# Nanobody mutations at the surface of an Arthrobacter DUF6278 family protein

The site considered here, on a DUF6278 family protein from Arthrobacter, mixes aliphatic side chains with amides, a histidine and charges of both signs. A binder must cover the nonpolar surface while still offering partners to the polar groups around it. All structures and binding effects described below are computed, and none is measured.

Target sequence: MSIPEDPAEHLQKLPEGMPRRYAEYRPVPSDAVEPPPTNVGGYEGLLGYFQQRGQSLPRAAESLATLDQAINDGLPAELVRPVGMFYGDLLTHTVPGAHWEVVETGYPLVRVTRNVAIDVVRIALRRMATPSPTFEQNYAHVLELVRQEP

Starting binder, a 124-residue nanobody: QVQLVESGGGLVQAGGSLRLSCAASGRTVSDYSMGWFRQAPGKEREFVAAINSITGTTYYADSVKGRFTISRDNAKNTVYLQMNSLKPEDTAVYYCAASDYSLKDFKERDAHYWGQGTQVTVSS

Predicted starting complex, target first:
Amino acid sequence: MSIPEDPAEHLQKLPEGMPRRYAEYRPVPSDAVEPPPTNVGGYEGLLGYFQQRGQSLPRAAESLATLDQAINDGLPAELVRPVGMFYGDLLTHTVPGAHWEVVETGYPLVRVTRNVAIDVVRIALRRMATPSPTFEQNYAHVLELVRQEP
Amino acid sequence: QVQLVESGGGLVQAGGSLRLSCAASGRTVSDYSMGWFRQAPGKEREFVAAINSITGTTYYADSVKGRFTISRDNAKNTVYLQMNSLKPEDTAVYYCAASDYSLKDFKERDAHYWGQGTQVTVSS
């Protein structure tokens, strides 16, 4: 009978301010076989924001227009990390091969191709600070990268 | 949006050294994967060197390993390419590029922002 591994050894550093419970992440080697979609979570506040307005925000590509519109309409800045984590889970659910990944520094990224990983919280920070590139535009670019990766 | 301006190009004899600079404005260079590309006349633009936004890891094309060094100075918001032991085949326009992504291999298609280029000519 082997001794269970210490769960803390598998936890990764997350962006500052992310609740540990919602952002619990297990490492996957960067060259691993395509894993199933994951749900890291950490965006209950974002989903609640939309629910209070009678809207849902499923992890599907069409939700990006809804999200971009809400950002244009003044989505609260404290939701920036939830927005990034939502986009990350959306990528893992909609882009073939996309998965959450640990880098050497323990900083969780979403790997979308063998070559490209995305810091989704940084993408969210930039989107909320400037009108472009939008989440729809970033998503279209990711799909193009996936198409072109030999 | 980040804006990139290269400088430091010029004419140098084979075996010589040159240091290129890429000054950034609008955003902090440490927020991006930063790279150098070059394009010789009639050839496609090719990768030279890069530094990863997240890990700070540097990496180089095989043709320049051991001769070129990429570095960054966050205080000056500038990325450098130190080029030593220059060869005539290093003659090209050198471009600074930046990517929003973390990259294992900085390909031309991964670049979101480009500088205007600076000419490097290595005479035999």

Residues are numbered sequentially along each chain, without an antibody numbering scheme. The starting nanobody engages mainly through CDR3, which runs along the target strand containing V116 and A117 and reaches the neighbouring helices. Each round is compared with the baseline, the best design up to that point.

## Round 1: Y101E

With Y101E in CDR3, the binder ends up with far weaker predicted binding. The original tyrosine lies against target V116, I118, H141 and L145 and hydrogen bonds to H141. The variant cannot be placed with confidence, so its contacts are unknown, but a carboxylate is probably costly in such nonpolar surroundings.

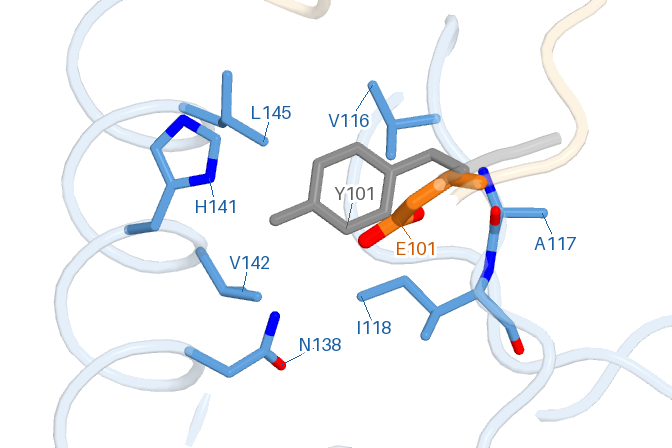
Y101E laid onto the earlier pose near target V116, I118, H141 and L145, with the old side chain gray, the new one orange and target residues blue. Dashes in these pictures mark polar contacts in a single prediction; the text counts only contacts that most of the models share.

## Round 2: Y101Q

In our computational screen, Y101Q is predicted to weaken binding sharply. Glutamine is neutral and could in principle hydrogen bond to target H141, yet again no reliable pose emerges. Charge alone therefore seems unable to explain the glutamate result, since both residues also lack the broad face of the ring.

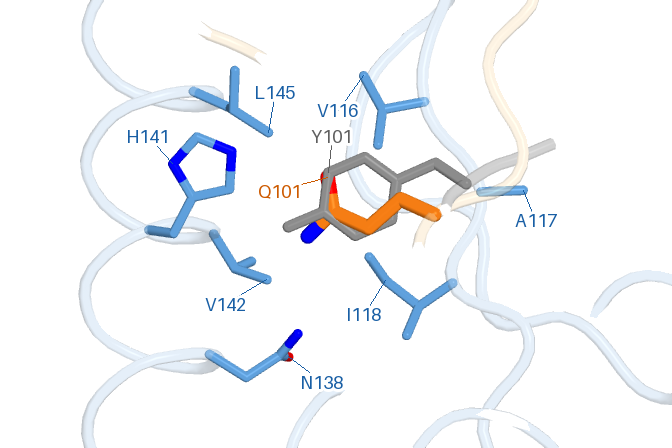
Y101Q beside target V116, I118, H141 and L145.

## Round 3: Y101I

Y101I greatly weakens modelled binding. Isoleucine is nonpolar, like target V116, I118 and L145, but it is short, branched and without a hydroxyl. The binding mode is uncertain here too, suggesting that hydrophobicity cannot replace the reach and shape of tyrosine. Y101 stays.

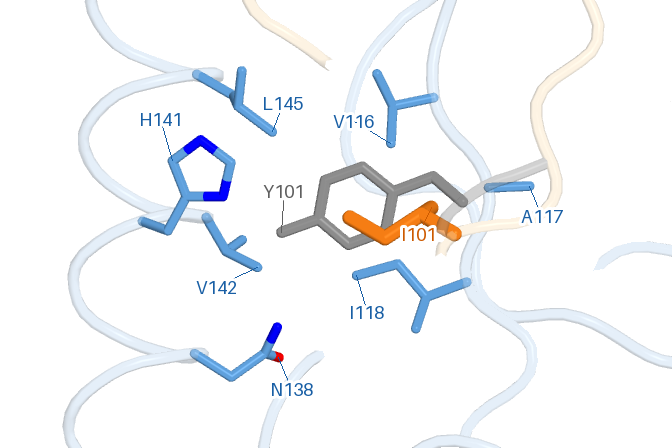
Y101I laid onto the earlier pose, with target V116, I118, H141 and L145.

## Round 4: L103H

As for L103H, also in CDR3, the binder is expected to bind much worse. The leucine rests on target V116, a simple aliphatic pairing, whereas the histidine variant has no dependable pose. A rigid, polar ring may fit poorly against the valine.

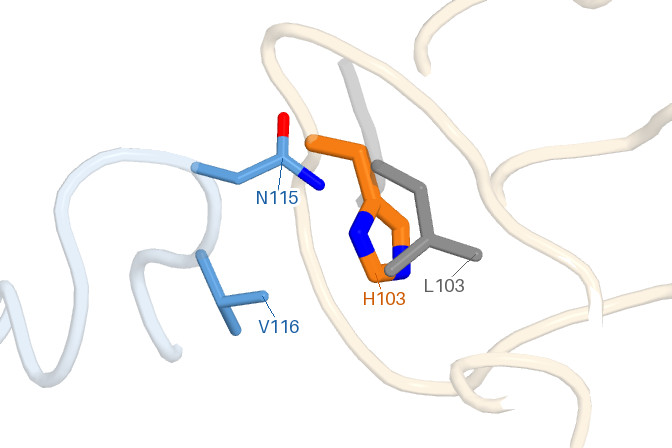
L103H next to target N115 and V116.

## Round 5: L103Y

The screen predicts a large loss of binding for L103Y. Tyrosine offers target V116 more nonpolar surface than histidine does, but the complex still cannot be modelled confidently. Both failures are consistent with a space that suits leucine better than a flat ring, and the starting design remains the baseline.

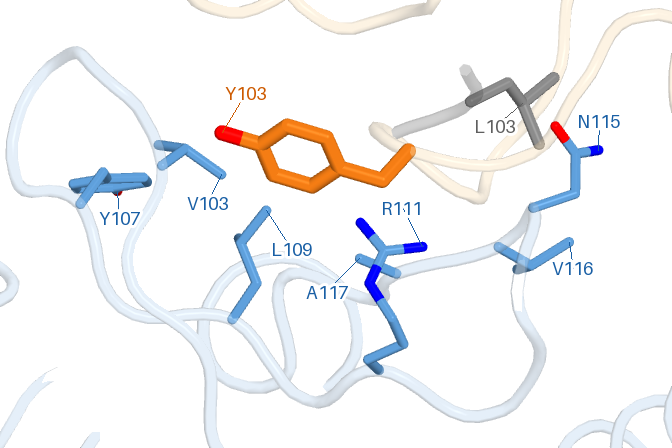
L103Y laid onto the earlier pose, with target Y107, L109, R111 and V116.

## Round 6: D105N

D105N has essentially no effect on predicted binding. This CDR3 position makes a backbone hydrogen bond to target N115 with either aspartate or asparagine. The charge appears to matter little, and the mutation is not kept.

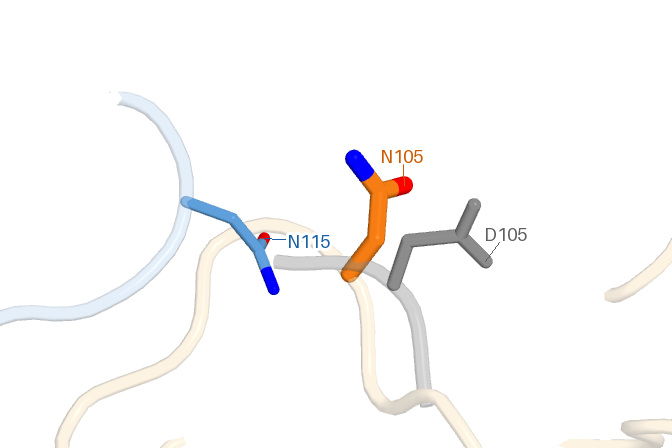
D105N beside target N115.

## Round 7: D105G

With D105G, the binder ends up binding better in the model, and this becomes the baseline. Glycine keeps the backbone hydrogen bond to target N115, while binder K104 loses one of its bonds to that residue. These contacts do not explain the gain. Glycine may allow a loop geometry that is less comfortable for aspartate or asparagine.

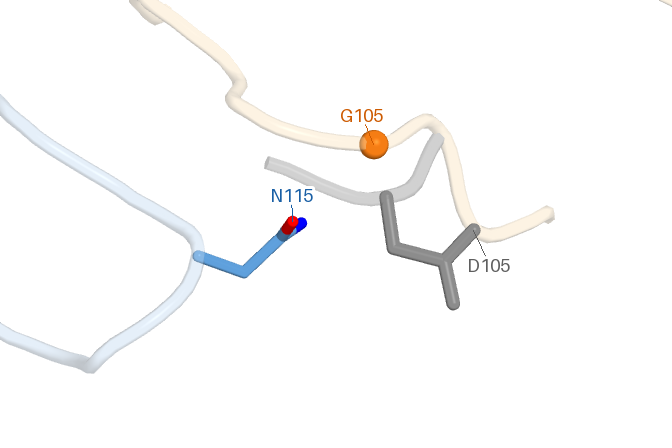
D105G near target N115, with the old binder laid onto the new pose.

## Round 8: D110Y

In the screen, D110Y is predicted to strengthen binding substantially, and it joins D105G in the baseline. The CDR3 aspartate only hydrogen bonds to target N115. Tyrosine instead lies against N115, V116, L145 and E149 and hydrogen bonds to E149. Elsewhere, binder R109 gains a salt bridge with E149 and binder D100 meets target I123, while G105 loses its bond to N115.

The likely benefit is that the ring covers nonpolar surface between strand and helix, while an acid is removed from the neighbourhood of the acidic E149.

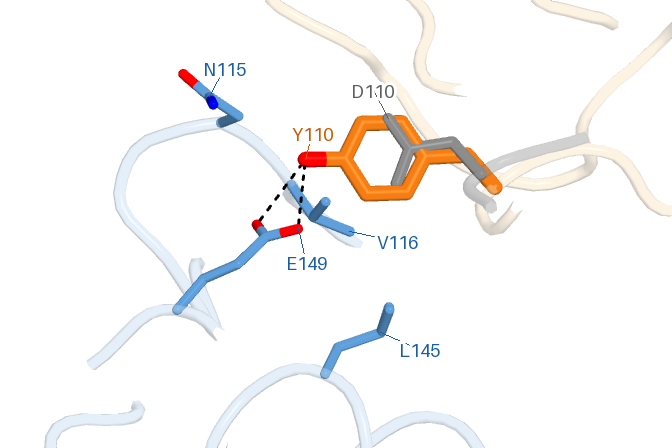
D110Y among target N115, V116, L145 and E149.

## Round 9: Y101M

Y101M markedly weakens predicted binding and is dropped. In the current baseline, the tyrosine hydrogen bonds to target N138 as well as H141. Methionine still touches V116, I118, H141 and L145 but makes neither bond. Binder D100 leaves target I123, and new contacts from binder D31 to target R122 and from binder H112 to H141 do not compensate. Reaching the same neighbours appears insufficient without the ring and hydroxyl.

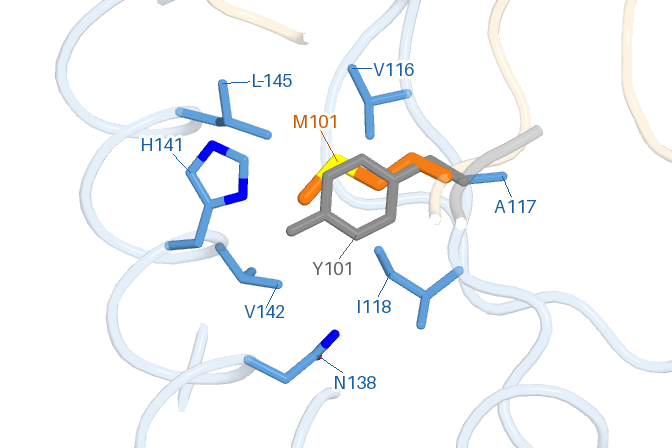
Y101M with target V116, I118, N138, H141 and L145.

## Round 10: S102F

As for S102F in CDR3, the binder ends up with weaker computed binding. Both residues contact target A117 and pair with its backbone, and phenylalanine additionally reaches target L109. The contacts give no clear reason for the loss, although a bulky ring might strain the close approach of the two backbones. Serine is retained.

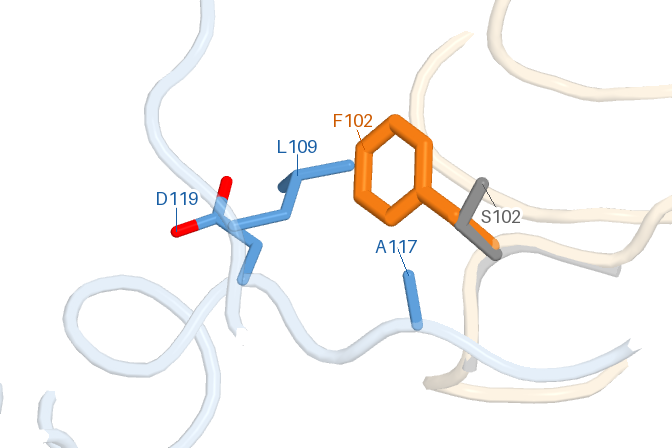
S102F near target L109, A117 and D119.

## Round 11: D100E

Our screen predicts stronger binding for D100E, which is carried forward. Either acid at this CDR3 position lies against target I123 and R126 and forms a salt bridge with R126. With glutamate, a backbone hydrogen bond to R126 disappears, but neighbouring binder Y101 now also touches I123. The extra methylene may preserve the ion pair while letting the loop settle more closely against the helix.

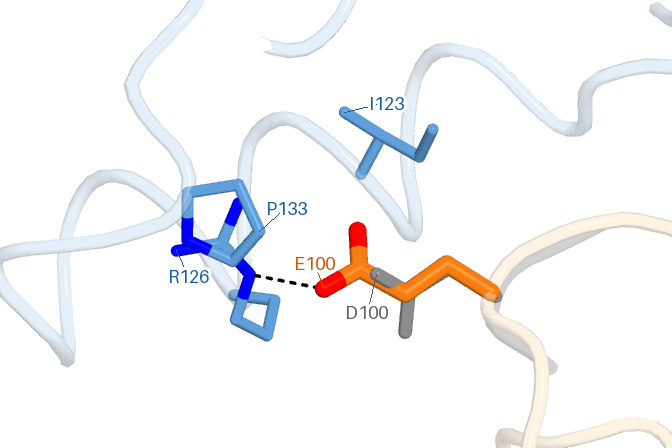
D100E with target I123, R126 and P133.

## Round 12: Y101F

Y101F weakens modelled binding and is not adopted. Phenylalanine keeps the contacts with target V116, I118, H141 and L145 and adds V142, but loses I123 and the hydrogen bonds to N138 and H141. Binder E100 also leaves I123, while binder D31 and Y32 pick up target R126 and binder I54 meets target D119. Only the hydroxyl is removed, so the penalty points to that group. Its smaller size than in the nonaromatic variants suggests that the ring contributes too.

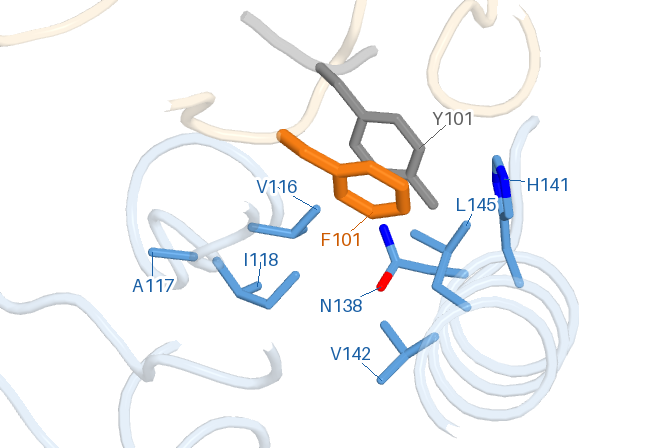
Y101F among target V116, I118, N138, H141, V142 and L145.

## Round 13: Y101L

With Y101L, the binder is expected to bind far worse. Leucine reaches only target V116 and L145, giving up I118, I123, H141 and both hydrogen bonds. Binder R27, E100 and R109 lose interactions as well, despite new ones from binder D31 and T55. A short aliphatic side chain probably underfills the pocket and unsettles the surrounding interface, so tyrosine stays.

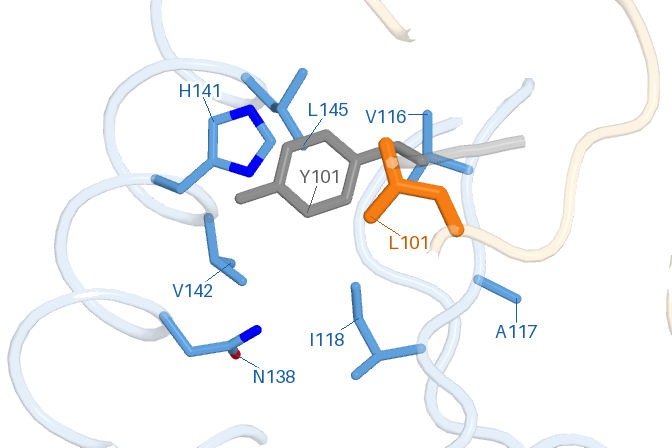
Y101L with target V116, I118, N138, H141 and L145.

## Round 14: Y113D

In the screen, Y113D is predicted to weaken binding, and the baseline stands. This tyrosine at the end of CDR3 only grazes target R126, S132 and P133. Aspartate makes no persistent contact, even with an arginine nearby, and binder Y101 loses target I123. The tyrosine may act indirectly by supporting the shape of the loop.

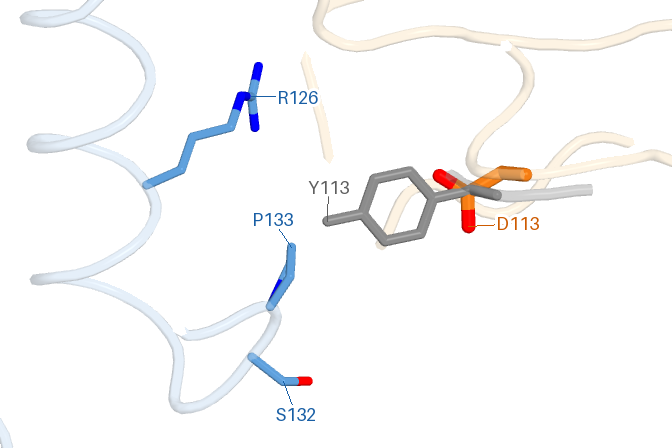
Y113D near target R126, S132 and P133.

## Round 15: K104G

K104G causes a large drop in predicted binding and is rejected. The CDR3 lysine sits close to the like charge of target R111, but it also lies against N115 and pairs with its backbone. Glycine removes the charge and keeps the backbone bond, yet loses the packing, and both binder E100 and Y101 part from target I123. Lost packing and added flexibility plausibly outweigh any relief of repulsion.

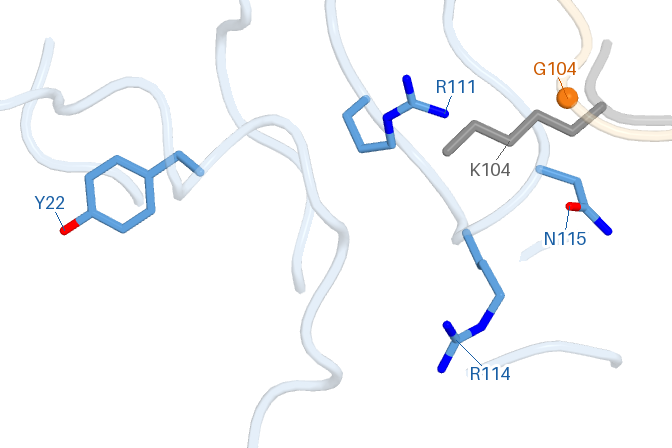
K104G with target R111, R114 and N115.

## Round 16: R27S

As for R27S in CDR1, the binder ends up with about the same predicted binding. The arginine touches target R126, whereas serine makes no lasting contact. This meeting of like charges seems to contribute little overall, and the baseline is unchanged.

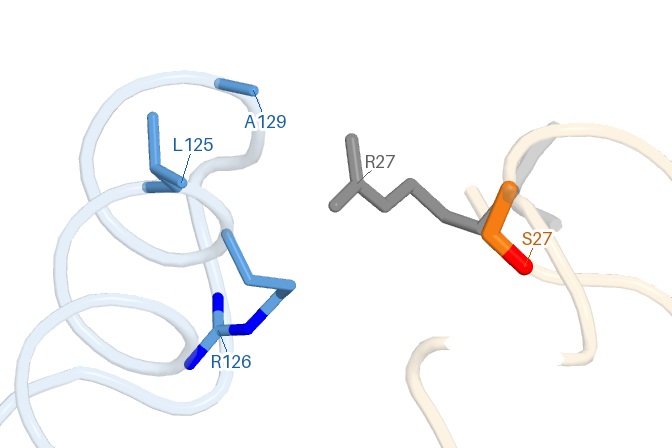
R27S near target L125, R126 and A129.

## The final design

The best design is the one from round 11, which carries D100E, D105G and D110Y. It has a confidently modelled interface and is predicted to bind far better than the starting nanobody.

Final sequence: QVQLVESGGGLVQAGGSLRLSCAASGRTVSDYSMGWFRQAPGKEREFVAAINSITGTTYYADSVKGRFTISRDNAKNTVYLQMNSLKPEDTAVYYCAASEYSLKGFKERYAHYWGQGTQVTVSS

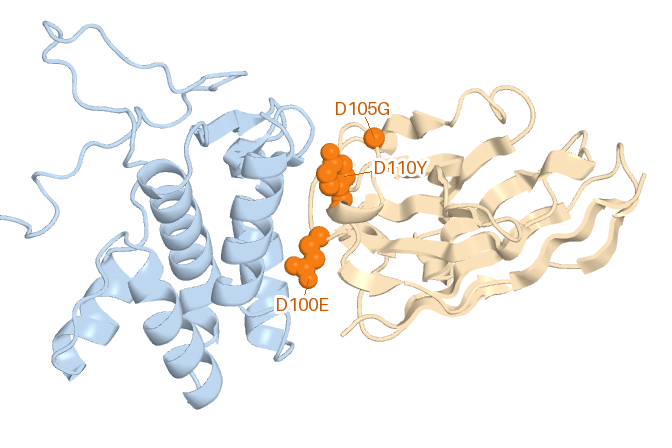
The final complex, with the target pale blue, the binder pale orange and side chains that differ from the start as orange spheres.

## What this target wants from a binder

The predictions favor two CDR3 tyrosines, each combining nonpolar coverage with hydrogen bonding. Binder Y101 occupies the pocket lined by target V116, I118, I123 and L145 and bonds to N138 and H141. Acidic, amide and aliphatic replacements all fare much worse, and even phenylalanine falls short. Binder Y110 covers target V116 and L145 and bonds to E149, giving the largest predicted gain.

Between them, binder positions 102 to 104 follow the target strand, with backbone bonds to A117 and N115. The models prefer a small serine to phenylalanine at 102, leucine to histidine or tyrosine at 103, and lysine to glycine at 104. Glycine is favored at the adjacent position 105, so its value depends on where it sits in the loop.

At the edges, the favored design pairs binder E100 with target R126, where glutamate outperforms aspartate, and binder R109 with target E149. Binder position 27 tolerates serine, but Y113 is best kept despite its faint contact. Adding bulk for an extra contact, as at 102, or stripping a side chain to remove a like charge, as at 104, is predicted to cost more than it returns.